# Design review: a nanobody against a helical DUF5082 protein

The binder covers a groove-like stretch of helical surface on the target, a DUF5082 domain-containing protein from Bacillus. One part is greasy, with target residues Phe3, Leu9, Ala10, Ile14, Phe108 and Val113. Around it lie charges: Lys6 and Arg138 are positive, while Glu17, Glu102 and Glu109 are negative.

Every structure and every outcome below was computed; nothing was measured, so a gain or loss means a predicted change in binding.

Target sequence: MDFGHKIKLARNGISHELKYVEEKMSRLEKARQDIQKEQQISAGEIDQIMKPELGIHWTGERAEDFFDECDSAHTAMYHVVHDEYEGYMHSIQVQLMTLKAEKAGLLFEQQAVMSAQELLEKGEAAVHLLEHKVEQFRKWIF

The binder is a nanobody, numbered sequentially along the chain shown rather than by an antibody scheme.

Starting binder sequence: EVQLVESGGGVVQPGGSLRLSCVASRIPFRTYIMAWYRQTPGNQRDWLATIFSIGLTFYADSVKGRFTVSRDNAKNTVYLQMNSLRPEDTALYYCRDEYLGYWGQGTLVTVSS

The predicted pose of the binder on its target:
């Protein structure tokens, strides 16, 4: 397989992989945003359900015990919901960080292939010269 | 931090074969360009082979037809299969992560009768 064919294969393959990585990142970011919205909605619903009203008829030790139990239940429910959504968002963030690093590697490969293609288009008198120039370019960039 | 660990070096007679391995950690190996280099005492490191994330390979003229680079993304490993070895192939062999520029510590190959 000659050098020009290798460059075309690399360009097409890298472009395909970039599209795949970018699509997956987009889907994960949307999922993160949706989970964040659900976390906010759920926290608001818990506050509305668990907010006790201090009435004039609810005084004394029994009333204080009731409100203490409501506060404890509110705290426990908040922790369950909050920790669960935080776990999902953390998992998504780790995957996004991995995909961002994968994308950076593919963009670097794309730049190397584009540079080699540009040299090939300017001069095709010797394939050896082109490969030597790509090696010098790698040393200069890397 | 990124680590690259080469192995598989050793002593072999002319005409023999060796397979070198380089295990990478803490990089997204699947999408990074990997390369092999070698160095003799008192000389600069010489580029030998490069492998792209998509499996395409490039070789220096001195090793074309004798050396084959490959990768196994499931094992985060790049290989160099060296055949028809010659005394001038005696060197310290390094793998390199071409995107981030990290080097392994090298594995010694000695070709002697």
């Amino acid at each position: 397989m000659d050098f020009g064919h290798k460059i075309k294969l690399a360009r097409n393959g890298i472009s395909h992989e970039l599209k795949y990585v970018e699509e997956k990142m987009s889907r994960l970011e949307k999922a993160r945003q949706d989970i964040q919205k659900e976390q906010q909605i759920s926290a608001g619903e818990i506050d509305q359900i668990m907010k006790p009203e201090l009435g004039i008829h609810w005084t004394g030790e029994r009333a204080e015990d009731f409100f203490d139990e409501c506060d404890s239940a509110h705290t426990a429910m908040y922790h369950v919901v909050h920790d669960e959504y935080e776990g999902y968002m953390h998992s998504i963030q780790v995957q996004l960080m991995t995909l961002k690093a994968e994308k950076a590697g593919l963009l670097f490969e794309q730049q190397a292939v584009m540079s080699a293609q540009e040299l090939l288009e300017k001069g095709e008198a010797a394939v050896h010269l082109l490969e030597h120039k790509v090696e010098q370019f790698r040393k200069w960039i890397f | 931090e990124v680590q690259l660990v080469e192995s598989g070096g050793g002593v072999v007679q002319p005409g023999g074969s060796l397979r070198l391995s380089c295990v990478a950690s803490r990089i997204p190996f699947r999408t990074y360009i990997m390369a092999w280099y070698r160095q003799t005492p008192g000389n600069q490191r010489d580029w030998l082979a490069t492998i792209f994330s998509i499996g395409l390979t490039f070789y220096a003229d001195s090793v074309k037809g004798r050396f084959t680079v490959s990768r196994d993304n499931a094992k985060n490993t790049v290989y160099l299969q060296m055949n028809s070895l010659r005394p001038e192939d005696t060197a310290l062999y390094y793998c390199r992560d071409e995107y981030l520029g990290y080097w392994g510590q090298g594995t010694l190959v000695t070709v002697s009768s």

In the starting model, CDR1 sits near the target's Glu17 and Glu102, CDR2 fills the greasy part and reaches Lys6, and CDR3 meets Phe108, Arg138 and Phe142. Each step below was compared with the best design so far.

## Thr31→Val with Tyr99→Leu

This step paired Thr31→Val in CDR1 with Tyr99→Leu in CDR3, and it came out far behind in the prediction. Thr31 had hydrogen-bonded to the backbone of the target's Glu102, and Tyr99 had rested on Ala104 and Phe108. The new pose was not reliable enough to read contacts from. Valine cannot make a side-chain hydrogen bond, which may have contributed, but the two substitutions were not separated.

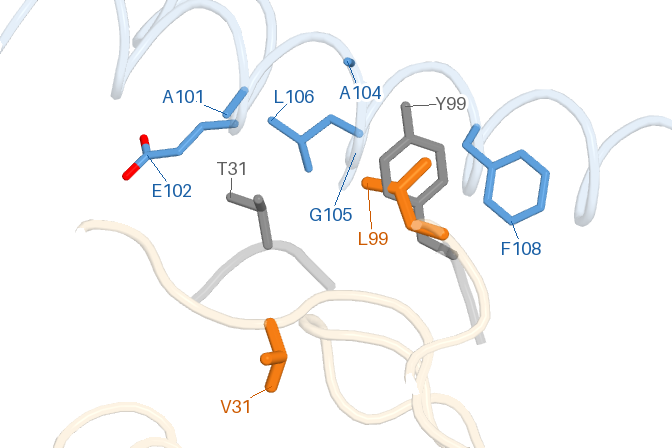
Thr31→Val and Tyr99→Leu, old side chains gray and new ones orange, with target residues Ala101, Glu102, Ala104, Gly105, Leu106 and Phe108 in blue. These views use one predicted model apiece and draw its polar contacts as dashes; some don't hold up in repeat predictions, and the text doesn't count them.

## Ser53→Ala with Glu98→Ala

Ser53→Ala in CDR2 and Glu98→Ala in CDR3 were tried together, and predicted affinity fell sharply. Ser53 had hydrogen-bonded to the target's Glu109 through both side chain and backbone; Glu98 had formed a salt bridge with Arg138 and touched Phe142. Alanine can supply neither polar side-chain interaction, a likely reason for the drop, though the model gave no dependable new pose and the shares are unknown.

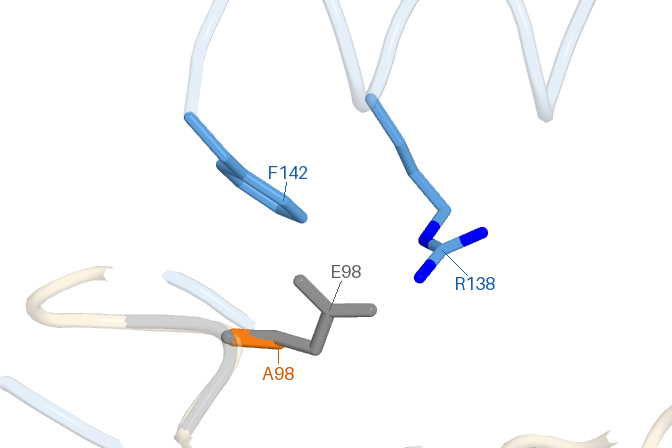
Glu98→Ala, with the variant laid onto the earlier design's pose, beside target residues Arg138 and Phe142.

## Tyr99→Trp

Tyr99→Trp, made alone, was predicted to be harmful. The larger tryptophan kept the contacts with the target's Ala104 and Phe108 and added Gly105. The contacts therefore do not explain the loss; more contact did not mean a better prediction here.

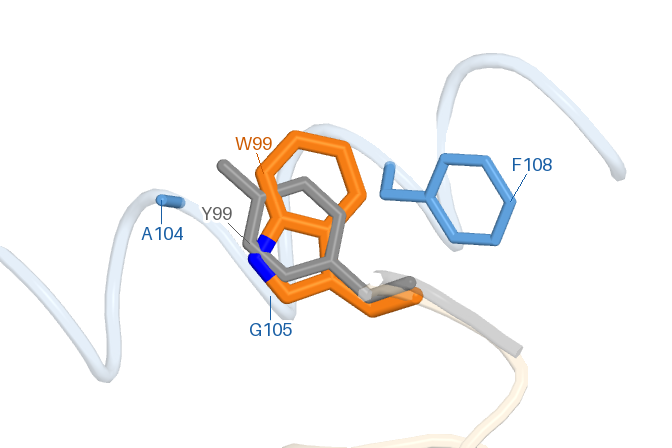
Tyr99→Trp beside target residues Ala104, Gly105 and Phe108.

## Thr57→Ile

Thr57→Ile, in CDR2, was predicted to be harmless, leaving affinity about where it was. Thr57 had made a backbone hydrogen bond to the target's Lys6, and Ile57 held no lasting contact. The pose shifted: Ile54 gained Ile14, while Phe52, Leu56 and Phe58 lost contact with Ile14, Leu9 and Lys6 respectively. Why this balanced out is unclear. With no gain, the best design so far kept Thr57.

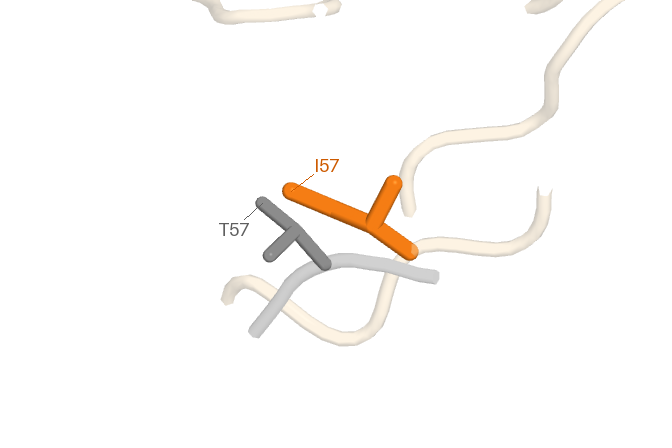
Thr57→Ile, with no target residue close enough to be drawn.

## Thr50→Asp with Tyr99→Phe

Thr50→Asp in CDR2 and Tyr99→Phe in CDR3 came out ahead in the prediction, and both were carried forward. Position 50 went from no steady contact to a faint one with the target's Leu130. Phe99 kept Ala104 and Phe108, added Gly105 and Ile141, and made a backbone hydrogen bond to Arg138. Elsewhere, Tyr32 now hydrogen-bonded to the backbone of Ala101, and Trp47 reached Val127. Phenylalanine's lack of a polar hydroxyl may suit these greasy neighbors, but the gain belongs to the pair.

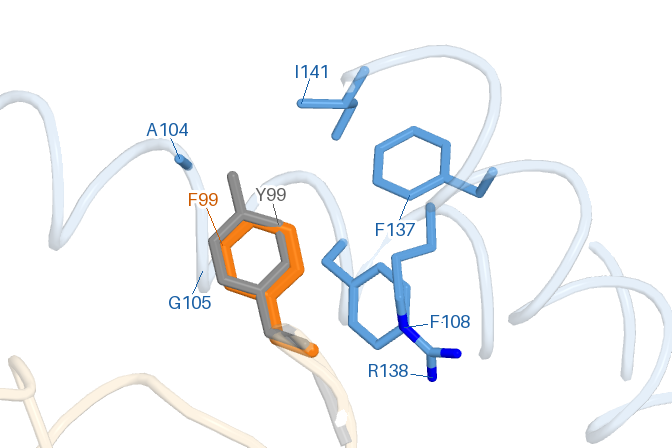
Tyr99→Phe, with the old binder laid onto the new pose, beside target residues Ala104, Gly105, Phe108, Phe137, Arg138 and Ile141.

## Ile33→Asn with Glu98→Phe

Ile33→Asn in CDR1 and Glu98→Phe in CDR3 together had a strongly negative predicted effect. Ile33 had lain against the target's Phe108 and Glu109, while Glu98 now held Arg138 through a backbone hydrogen bond. No trustworthy pose emerged for the variant. Asparagine is a polar replacement beside Phe108, and phenylalanine removes a negative charge near Arg138; either could have hurt.

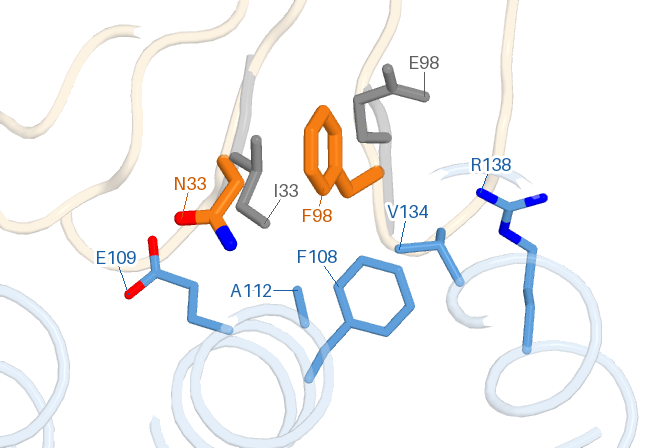
Ile33→Asn and Glu98→Phe, with the variant laid onto the earlier design's pose, beside target residues Phe108, Glu109, Ala112, Val134 and Arg138.

## Ile54→Leu

Ile54→Leu, a single substitution in CDR2, was predicted to be very harmful. Ile54 had nestled against the target's Ala10 and Gly13. Leucine is just as greasy and has the same number of atoms, so a difference in shape is the likeliest cause, but the uncertain new pose cannot confirm it.

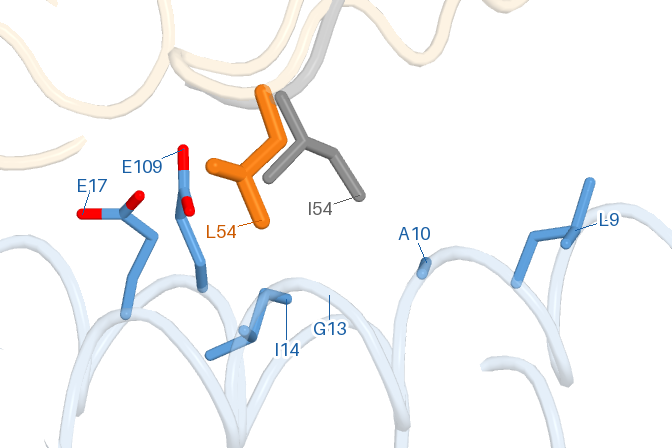
Ile54→Leu, with the variant laid onto the earlier design's pose, beside target residues Leu9, Ala10, Gly13, Ile14, Glu17 and Glu109.

## Tyr32→Met with Phe52→Tyr

Tyr32→Met in CDR1 and Phe52→Tyr in CDR2 left the design far behind in the prediction. Tyr32 had hydrogen-bonded to the backbone of the target's Ala101 and covered Gly105; Met32 made only glancing contacts there. Tyr52 kept Glu109 and Val113 but lost Ile14. Leu56 lost Leu9, and Phe99 lost both Ile141 and its hydrogen bond to Arg138. The lost polar contact at position 32 and the added hydroxyl at 52 are both plausible causes.

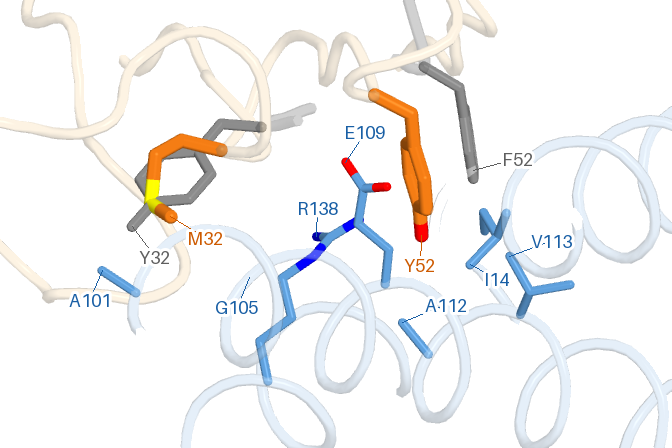
Tyr32→Met and Phe52→Tyr beside target residues Ile14, Ala101, Gly105, Glu109, Ala112, Val113 and Arg138.

## Arg96→Tyr with Leu100→Glu

With Arg96→Tyr and Leu100→Glu, both in CDR3, predicted affinity fell. Arg96 had sat near the target's Arg138, two like charges, while Leu100 had covered Phe142. Tyr96 and Glu100 made only light contact there, and Tyr32 lost its hydrogen bond to Ala101. Placing a charge against greasy Phe142 is one probable cost, but the pair was not separated.

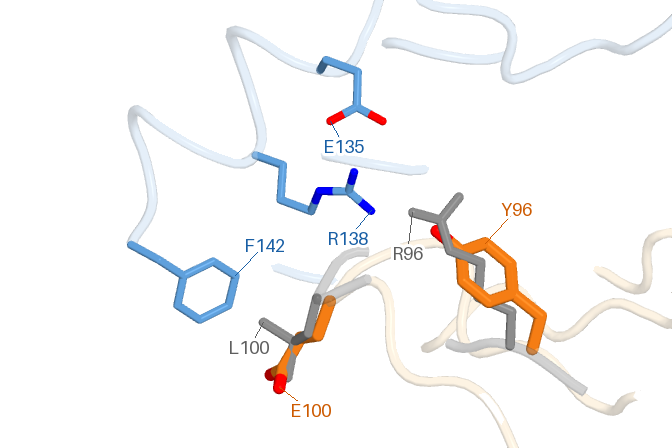
Arg96→Tyr and Leu100→Glu beside target residues Glu135, Arg138 and Phe142.

## Phe52→Asn with Arg96→Lys

Phe52→Asn in CDR2 and Arg96→Lys in CDR3 were together predicted to be severely harmful. Phe52 had bridged the target's Ile14, Glu109 and Val113, and small, polar asparagine is a poor substitute for that greasy cover. Lysine kept the positive charge near Arg138. The variant's pose was too uncertain to apportion the loss.

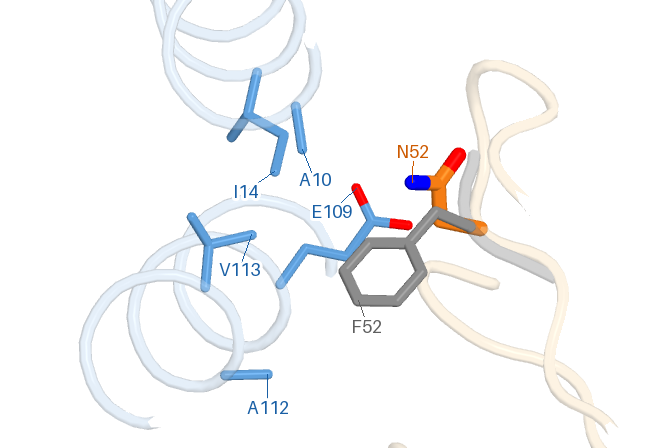
Phe52→Asn, with the variant laid onto the earlier design's pose, beside target residues Ala10, Ile14, Glu109, Ala112 and Val113.

## Arg96→Asn

Arg96→Asn, tried alone, came out behind in the prediction. It removed a positive charge near the target's Arg138, which might have been expected to help. Instead Asn96 made no steady contact and Phe99 lost Ile141. The contacts do not fully account for the result; Arg96 may matter to the binder's own loop.

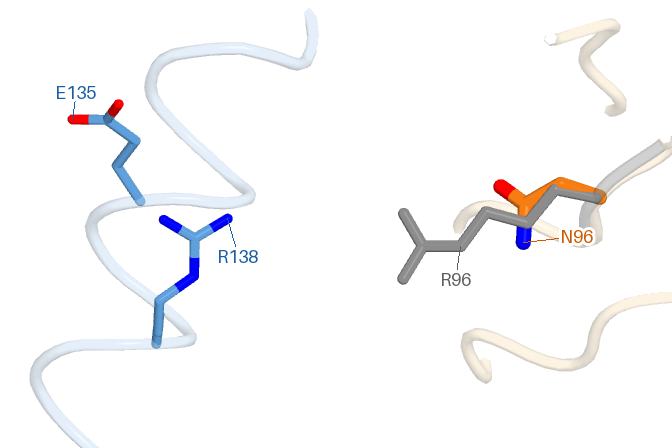
Arg96→Asn beside target residues Glu135 and Arg138.

## Thr57→Ile with Leu100→Pro

Thr57→Ile in CDR2, now joined by Leu100→Pro in CDR3, carried a large predicted penalty. Thr57 had its backbone hydrogen bond to the target's Lys6, and Leu100 its contact with Phe142. Since Thr57→Ile alone had been neutral in the starting design, suspicion falls on Pro100, which is smaller and more rigid than leucine. The background had changed, however, and the pose was unreliable.

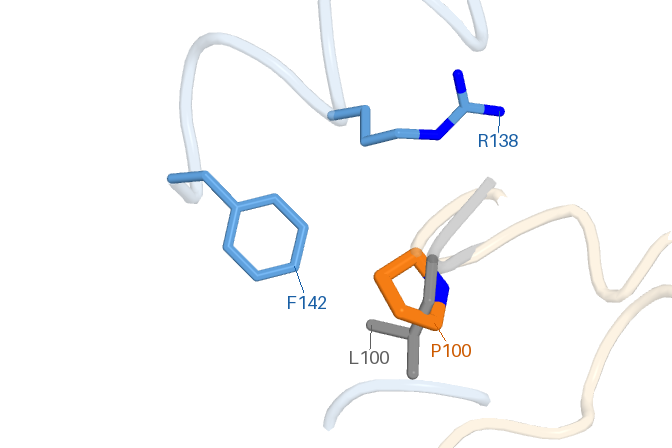
Leu100→Pro, with the variant laid onto the earlier design's pose, beside target residues Arg138 and Phe142.

## Pro28→Val with Phe99→Leu

Pro28→Val in CDR1 and Phe99→Leu in CDR3 had a negative predicted effect. Val28 lost the target's Ala101 and Glu102, and Leu99 kept only Phe108. Thr31 also lost Glu102 and Leu106. New contacts from Phe29, Tyr32 and Ile33 to Ala101 and Glu109 evidently did not compensate. Leucine's smaller, non-aromatic side chain may explain the thinner contact at 99, but the loss is shared.

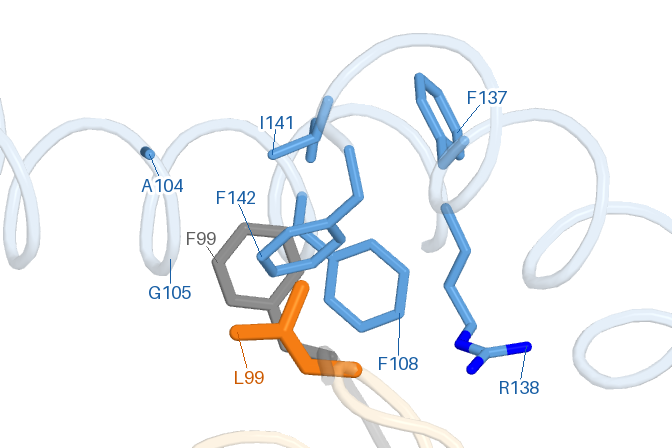
Phe99→Leu beside target residues Ala104, Gly105, Phe108, Phe137, Arg138, Ile141 and Phe142.

## Phe99→Pro

Phe99→Pro, on its own, raised predicted affinity and was carried forward. Pro99 gave up the target's Ala104, Gly105 and Ile141, kept Phe108 and the backbone hydrogen bond to Arg138, and gained Phe142. Glu98 regained its salt bridge with Arg138, while Tyr32 lost its hydrogen bond to Ala101. The restored pairing of opposite charges may be what tipped the balance.

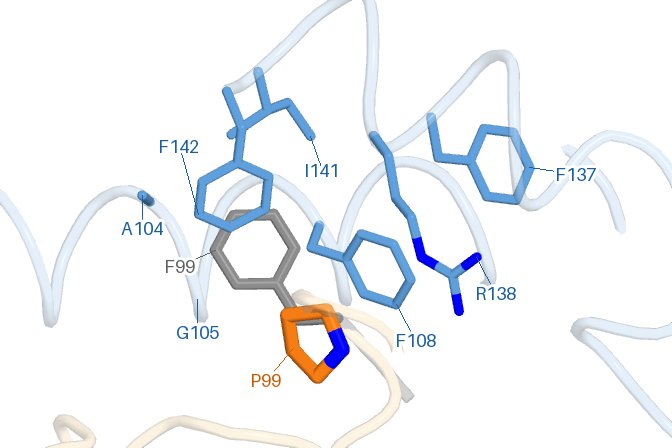
Phe99→Pro beside target residues Ala104, Gly105, Phe108, Phe137, Arg138, Ile141 and Phe142.

## Arg30→His with Pro99→Leu

Arg30→His in CDR1 and Pro99→Leu in CDR3 came out far behind in the prediction. Arg30 had formed salt bridges with the target's Glu17 and Glu102; His30 held nothing steadily. Leu99 kept Phe108 and the Arg138 hydrogen bond but lost Phe142. The pose shifted, and Pro28 and Thr31 lost contacts at Ala101 and Glu102. Losing arginine's firm positive charge beside two glutamates is a likely contributor.

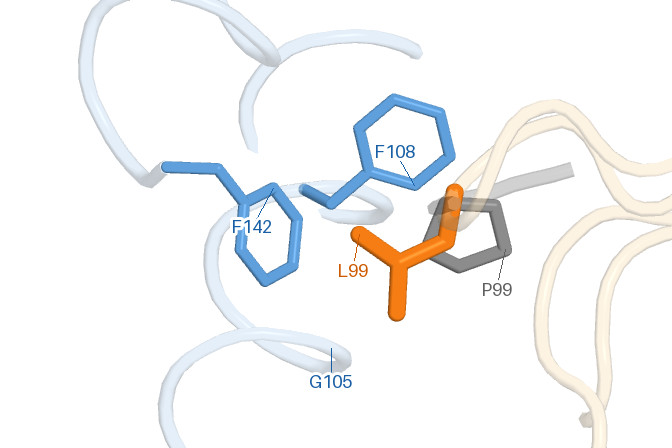
Pro99→Leu beside target residues Gly105, Phe108 and Phe142.

## Phe58→Pro

Phe58→Pro, a lone substitution in CDR2, sent predicted affinity down steeply. Phe58 had covered the target's Phe3, Lys6 and Leu129. Proline is smaller and not aromatic, so it probably cannot provide the same cover, though no confident new placement was available to check.

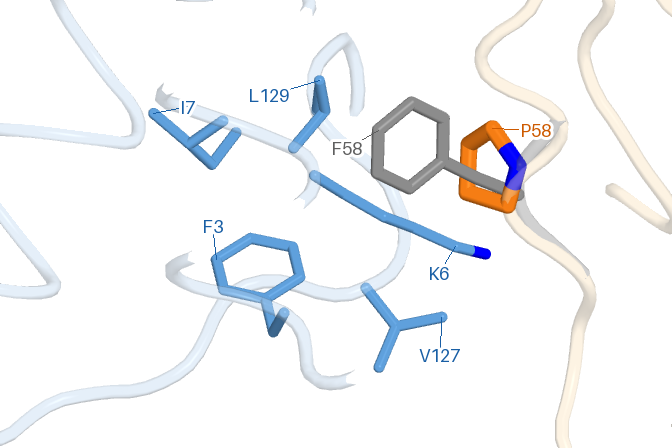
Phe58→Pro, with the variant laid onto the earlier design's pose, beside target residues Phe3, Lys6, Ile7, Val127 and Leu129.

## Phe58→Lys with Arg96→Ile

Phe58→Lys in CDR2 and Arg96→Ile in CDR3 were together predicted to be highly damaging. Lys58 would bring a positive charge to the site of the target's Lys6, where Phe58 had offered a greasy ring, and that is a reasonable suspect. Ile96 removed the charge near Arg138. The model did not settle on a pose, so neither change can be singled out.

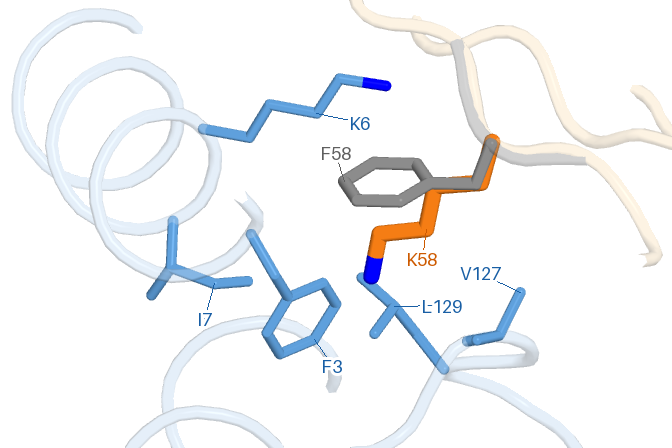
Phe58→Lys, with the variant laid onto the earlier design's pose, beside target residues Phe3, Lys6, Ile7, Val127 and Leu129.

## Arg96→Gly

Arg96→Gly, made alone, was predicted to be strongly harmful. Again, a like charge near the target's Arg138 was removed without benefit. Glycine has no side chain and is flexible, so a less settled loop is possible, but the contacts do not show the cause.

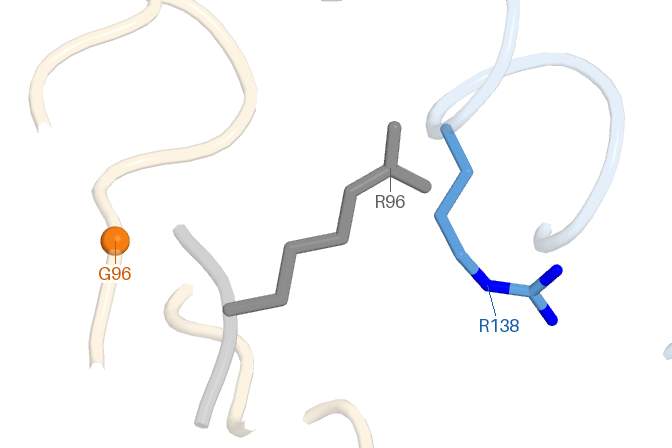
Arg96→Gly beside target residue Arg138.

## The final design and what this target wants

The overall best is the design with Asp50 and Pro99, predicted to bind far better than the start, with moderate confidence in its interface.

Final binder sequence: EVQLVESGGGVVQPGGSLRLSCVASRIPFRTYIMAWYRQTPGNQRDWLADIFSIGLTFYADSVKGRFTVSRDNAKNTVYLQMNSLRPEDTALYYCRDEPLGYWGQGTLVTVSS

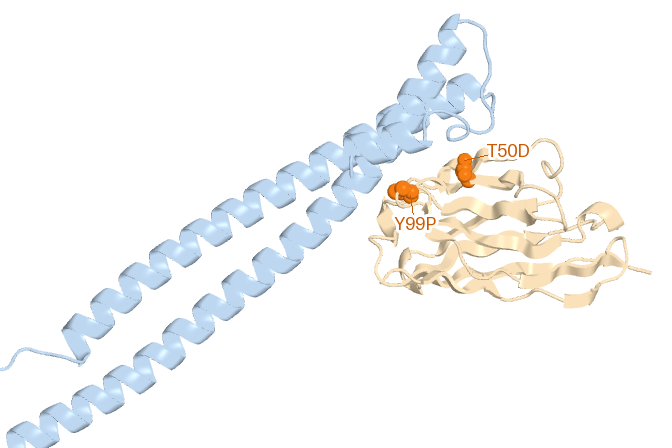
The whole final complex, with the target pale blue, the binder pale orange and the side chains that differ from the start shown as orange spheres.

The predictions favor a greasy CDR2. Phe58 should stay a large aromatic over the target's Phe3, Lys6 and Leu129, since proline alone failed badly there. Ile54 seems to need its exact shape against Ala10 and Gly13, as even leucine was costly. Phe52 looks best left as phenylalanine near Ile14 and Val113, although tyrosine and asparagine were tried only in pairs. Position 57 is more forgiving.

Around that core, charges should be matched: Arg30 facing Glu17 and Glu102, and Glu98 facing Arg138. Ser53 and Thr31 supply hydrogen bonds worth keeping. All four rest on paired tests, so they are cautious advice.

In CDR3, position 99 favors compact proline over phenylalanine. Tryptophan was worse than tyrosine, and leucine appeared only in losing pairs. Leu100 should probably stay greasy against Phe142. Arg96 should be kept despite its like-charged neighbor, because every replacement lost, including asparagine and glycine alone. Asp50 came with a winning pair, and its own value remains untested.